# Designing a minibinder for an algal thiopurine S-methyltransferase

How does a small protein hold on to a surface where exposed backbone, oily side chains and charges lie side by side? Every polar group it buries gives up water and needs a new partner, and every nonpolar group has to fit the space available. Here a 65-residue minibinder faces that problem on thiopurine S-methyltransferase from *Cymbomonas tetramitiformis*. All structures are predictions, and every verdict on binding is computed from them, not measured.

Target sequence: MPYLAEKPNVQEVIGVEGVREAITQFIHENSALKFDECAAETPGFETWRSSKITLVLGDFFDIQEHHIGLVDKIWDRAALVAVDPALREAYVDSMDRVLRPGGQILLVTFDRAAGSLNGMRHGPPFSVPEAEVRRLFEDRYEIQLLERKNVINEYQRFQDQGVTTLYEDVFLLTKKS

Starting binder: MKRVSELSDEEFFELAKEISRELRKRGRPRPIVVMFRADGSLIYPLIPKEQIDIVREVMRRFLAS

Predicted complex (target, then binder):
Amino acid sequence: MPYLAEKPNVQEVIGVEGVREAITQFIHENSALKFDECAAETPGFETWRSSKITLVLGDFFDIQEHHIGLVDKIWDRAALVAVDPALREAYVDSMDRVLRPGGQILLVTFDRAAGSLNGMRHGPPFSVPEAEVRRLFEDRYEIQLLERKNVINEYQRFQDQGVTTLYEDVFLLTKKS
Amino acid sequence: MKRVSELSDEEFFELAKEISRELRKRGRPRPIVVMFRADGSLIYPLIPKEQIDIVREVMRRFLAS
């Protein structure tokens, strides 16, 4: 019987971070976890390990399968919308490199809708409408819009900026084989 | 207990909604990326441990049902 099938509620957590000071602060703030620095398994990436949390110092835009292995599913909740628009393609490439064929991304974006004077340049978060999702993903993914909801009433900050319509879109993206 | 890799598309969406709901109850919504290996391991861009603990607790409840 596979070892992992018999330990279903224990989940290793791997944090990937490009800023050394953030890792140092995390370790300091969580000293009870007793992190140990590990011998580097991969050039350019440094690792610290506790019993259930592994921290990896490295540039997410350089991440490869051999750094973290292949993943089956990705949930991106409003993280793509926080990325500088000029870096969106590289961000998508990073997720794609570590996602197995047939794997899925559940992507939550914000769309300020057509007619907003604060368009694509107002952020973070930046507006990522469905057309942009299709531009970024359609070559490598099947794209299904699962949900589109006007959520402006849930976001006082945006209401205070004069935003009257804010869509939260949920896409299921399935990587082509 | 189910693994995330065994979830249907609908179940994966429901899990994500449950995690979002719990994170919202604990404060302000924040950007998050979670990657899931077949063995149930989670990979995050670094986030506060409190968020990691919430995600793990919701997953434990959801996958045990």

Every substitution is in the binder. Each mutant is made from the running best and compared with it, beginning with the starting design.

## The first strand and its surroundings

What does Met35→Gln do in the binder's first strand? The modelled interface deteriorates sharply. Met35 nestles among the target's Phe60, Val71, Ile74 and Val98, whereas the mutant cannot be placed with confidence. Glutamine is similar in length, but its amide probably finds no partner among these oily side chains.

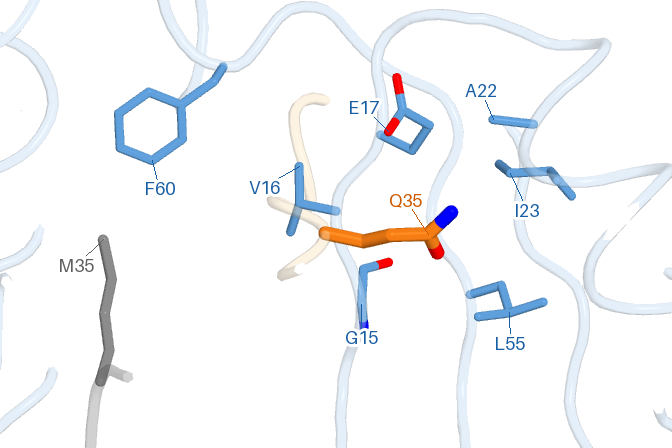
Met35→Gln, overlaid on the earlier pose near target Val16, Leu55 and Phe60, with the old side chain gray, the new one orange and target residues blue. These views use one predicted model apiece and draw its polar contacts as dashes; only those that persist from model to model count as bonds in the text.

How about Ser20→Ile/Val34→Gln, in the first helix and first strand? By the model, this mutant is far less likely to bind. Both original residues touch the target's Trp75, and Val34 also hydrogen-bonds to it, backbone to backbone. No reliable pose emerges, and either substitution could be responsible.

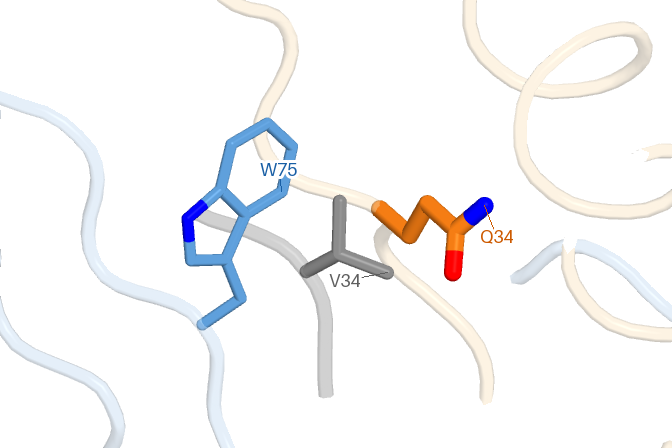
Val34→Gln, overlaid on the earlier pose beside target Trp75.

What follows from Pro31→Lys, in the loop leading into that strand? The modelled interface becomes much worse, again with no dependable pose. Pro31 rests against the target's Ala79. Lysine may remove useful stiffness from the loop, or bring positive charge too near the target's Arg77.

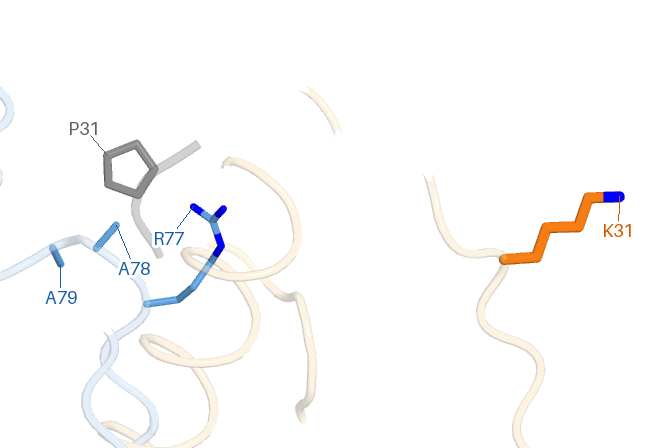
Pro31→Lys, overlaid on the earlier pose beside target Arg77, Ala78 and Ala79.

## The first helix and the neighbouring strands

How does Phe13→Leu/Pro29→Asp fare? The modelled interface improves, and this mutant becomes the running best. In the helix, Phe13 touches the target's Leu106, Leu146, Glu147 and Val170, while the smaller leucine keeps only Leu106. In the loop, Pro29 merely grazes the target's Arg77, but aspartate forms a salt bridge with it.

The binder's Lys17 also pairs with target Glu147, and its Ser20 hydrogen-bonds to Arg77. Better charge pairing is a plausible explanation, though neither substitution is tested alone.

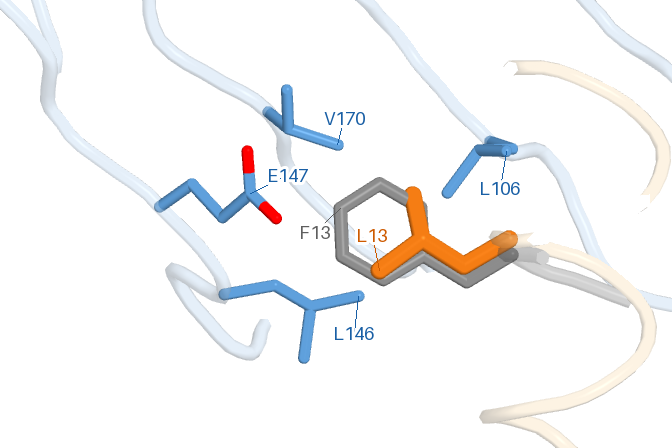
Phe13→Leu beside target Leu106, Leu146, Glu147 and Val170.

What does Asp9→Trp do near the start of the helix? The modelled interface is about as good as before, so Asp9 stays. Aspartate hydrogen-bonds to the target's Gln104 and touches Leu172. Tryptophan gives up that bond but lies against both Leu146 and Leu172, perhaps an even exchange of polar contact for nonpolar.

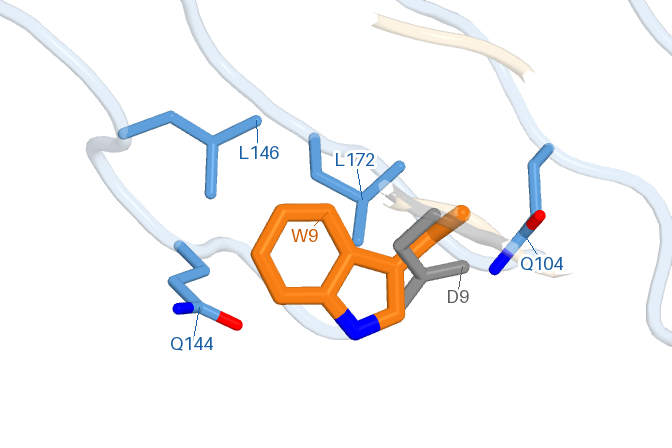
Asp9→Trp beside target Gln104, Leu146 and Leu172.

And Phe12→Tyr/Leu13→Met, a turn further along? The model makes binding much less likely. Tyr12 keeps phenylalanine's contacts with target Lys73 and Leu106, adds Leu172, and hydrogen-bonds to the backbone of Ile74 and Trp75. Met13 leaves Leu106 for Leu146. The contacts do not readily explain the decline, a reminder that extra hydrogen bonds guarantee nothing.

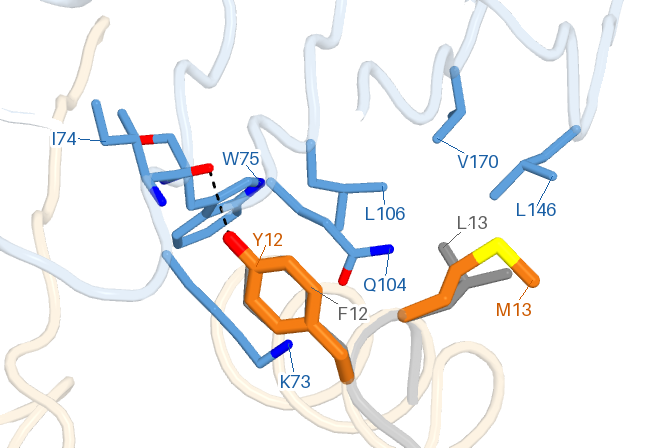
Phe12→Tyr/Leu13→Met near target Lys73, Ile74, Trp75, Leu106 and Leu146.

What happens with Pro31→Gly/Arg37→Asn, at opposite ends of the first strand? The modelled interface deteriorates badly. Pro31 only brushes the target in the running best, as does glycine in its place. Arg37 forms a salt bridge with target Glu12 and a hydrogen bond to the backbone of Ile68, and the shorter asparagine loses both. Lost reach, a floppier loop or both may be the cause.

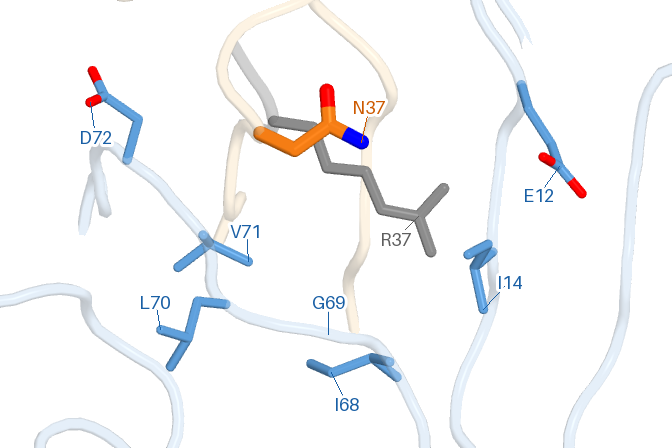
Arg37→Asn near target Glu12, Ile68, Val71 and Asp72.

Where does Ala16→Ser/Ile32→Phe lead? This mutant is less likely to bind, by the model. Both positions still touch the target's Trp75, and Phe32 preserves isoleucine's side-chain contact and backbone hydrogen bond with Arg77. With the partners unchanged, the cause is unclear, though a hydroxyl or a bulky ring might fit less comfortably against the tryptophan.

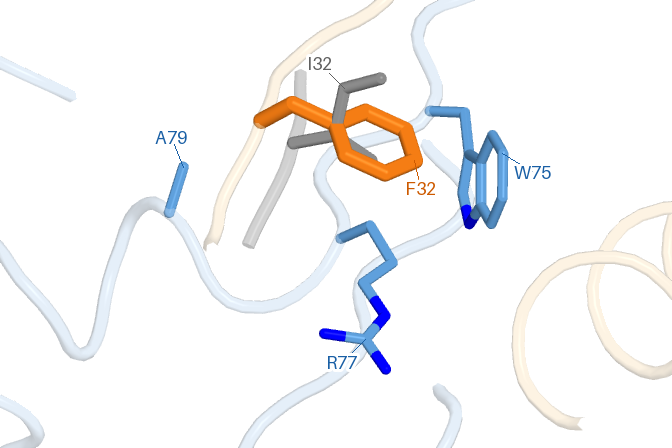
Ile32→Phe beside target Trp75, Arg77 and Ala79.

## The two strands and their flanks

What comes of Val33→Gln/Leu42→Thr, one in each binder strand? The modelled interface improves, giving a new running best. Val33 touches only the target's Asp76, whereas glutamine also reaches Ile74 and Met95 and hydrogen-bonds to Asp76 and Tyr91. Thr42 loses leucine's contact with target Val13 but keeps the backbone bonds to Glu12 and Ile14.

Elsewhere, the binder's Arg24 engages target Glu154 and Tyr155, and Pro31 meets Ala82, while Arg37 loses its salt bridge. An amide with partners waiting for it is an appealing explanation, but the credit belongs to the pair.

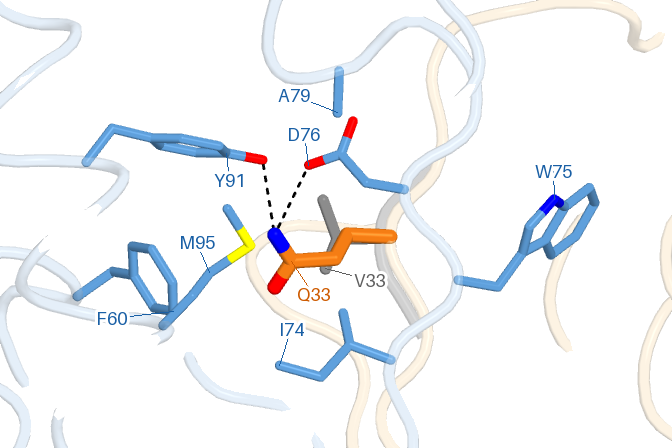
Val33→Gln among target Ile74, Asp76, Tyr91 and Met95.

How does the first strand take Gln33→Arg/Arg37→Leu? By the model, binding becomes far less likely, and no trustworthy pose is found. Arginine may be too long for the space where Gln33 meets target Asp76 and Tyr91. Leucine's side chain, meanwhile, cannot supply Arg37's hydrogen bond to the backbone of target Ile68. Either could matter.

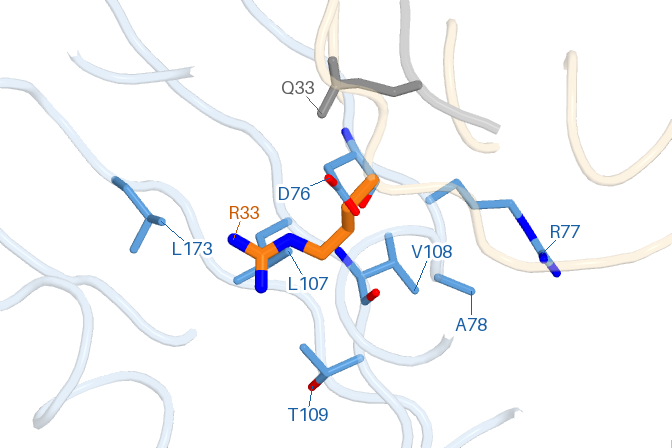
Gln33→Arg, overlaid on the earlier pose near target Asp76, Arg77 and Ala78.

What about Leu23→Glu/Met35→Phe, in helix and strand respectively? The modelled interface suffers a large decline. Leu23 scarcely touches the target's Trp75, and glutamate has no lasting target contact. Phe35 meets the same hydrophobic cluster as methionine, but the binder shifts, and its Arg24 leaves target Glu154 and Tyr155. The rigid ring may fit poorly, or the new charge may unsettle the binder's helix.

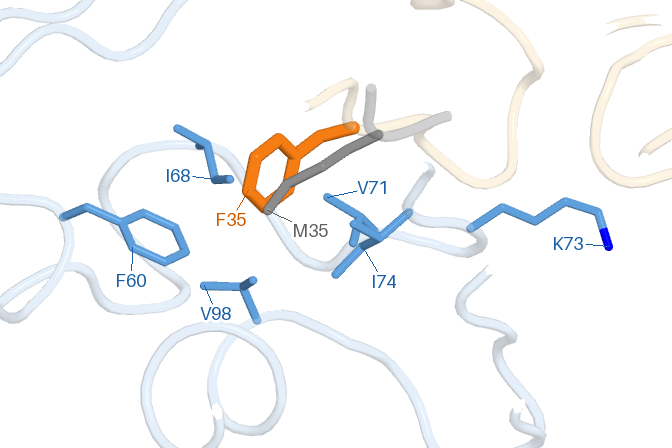
Met35→Phe among target Phe60, Val71, Ile74 and Val98.

What does Leu46→Phe do in the loop after the second strand? The mutant is more likely to bind, by the model, and takes over as the running best. Leu46 offers a backbone hydrogen bond to the target's Val16. Phenylalanine keeps it and adds contact with target Phe60. This substitution comes alone, so the gain is its own, probably through packing between the aromatic side chains.

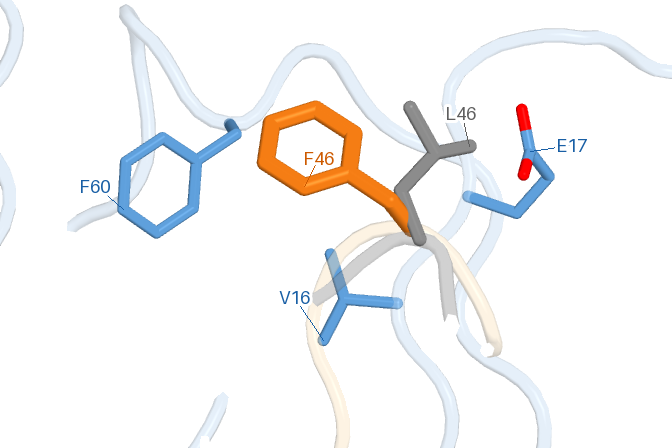
Leu46→Phe beside target Val16, Glu17 and Phe60.

How do the strands respond to Gln33→Pro/Thr42→Leu? The modelled interface deteriorates steeply. Pro33 touches only the target's Ala79, giving up all of glutamine's contacts, while Leu42 regains target Val13. Earlier designs accommodate Leu42, so suspicion falls on proline, which has no side-chain amide and tends to distort strands.

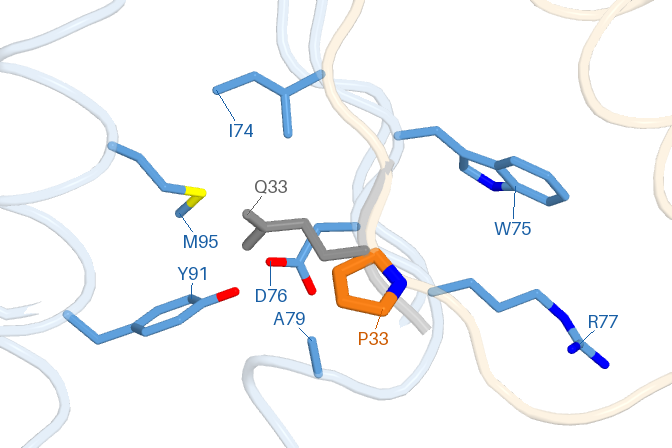
Gln33→Pro near target Ile74, Asp76, Ala79, Tyr91 and Met95.

## The helix face and the loop beyond the strands

What does the extra methylene of Asp9→Glu do? The modelled interface is essentially unchanged, and Asp9 is retained. Glutamate keeps the hydrogen bond to target Gln104 and the contact with Leu172. With tryptophan also tolerated, this position appears permissive.

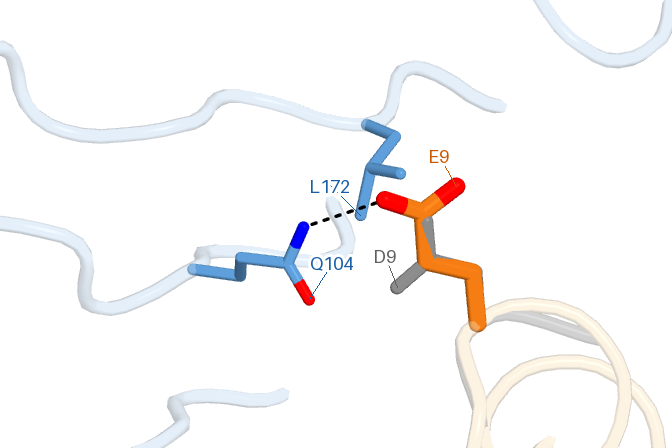
Asp9→Glu beside target Gln104 and Leu172.

What is the effect of Leu13→Glu/Phe46→Tyr? By the model, binding is about as likely as before, and the running best stands. Glu13 trades target Leu106 for Leu146 and sits near the like-charged Glu147, with no evident net cost. Tyr46 preserves the backbone bond to Val16 and the contact with Phe60, suggesting that either ring can serve.

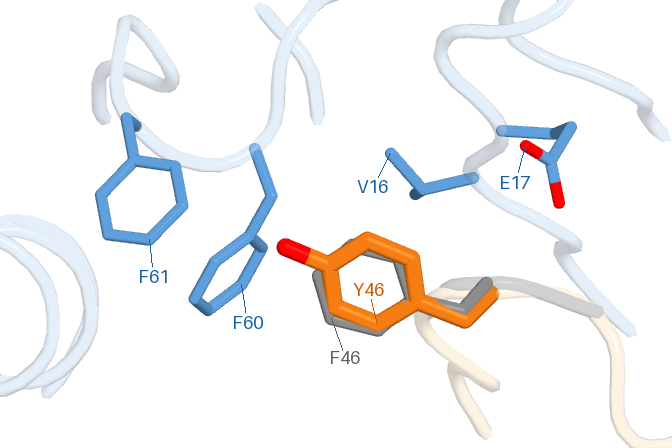
Phe46→Tyr beside target Val16, Glu17, Phe60 and Phe61.

## The interface as a whole

The overall best carries Phe13→Leu/Pro29→Asp/Val33→Gln/Leu42→Thr/Leu46→Phe. Its interface is confidently predicted, and by the model it is far more likely to bind than the starting design.

Final binder: MKRVSELSDEEFLELAKEISRELRKRGRDRPIQVMFRADGSTIYPFIPKEQIDIVREVMRRFLAS

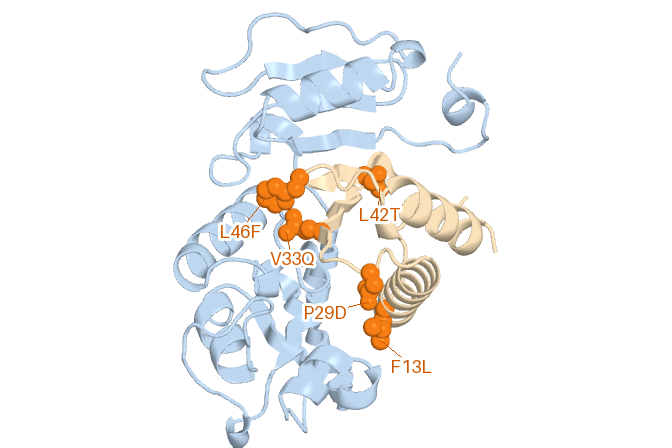
The final complex, with the target pale blue, the binder pale orange and side chains that differ from the start shown as orange spheres.

So what does this target want? The predictions favor a binder that pairs backbone with two target strands: binder positions 32, 34 and 36 along target Asp72 to Arg77, and positions 42, 44 and 46 along Glu12 to Val16.

On that frame, they favor flexible, nonpolar Met35 in the hydrophobic cluster and an aromatic ring at 46 against target Phe60. Nonpolar Ala16, Ile32 and Val34 cover the target's Trp75, and Phe12 lies against its Lys73 and Leu106. The favored polar residues have specific partners, though their evidence comes from paired substitutions: Asp29 with target Arg77, Gln33 with Asp76 and Tyr91, and Arg37 with the backbone of Ile68. Position 9 allows variety, and 13 may too.

The predictions argue most directly against glutamine at 35 and lysine in place of Pro31. Less certainly, they discourage tyrosine at 12, proline or arginine at 33, a ring at 35, replacing Arg37, and swapping the nonpolar cover on the target's Trp75 for polar or bulkier side chains.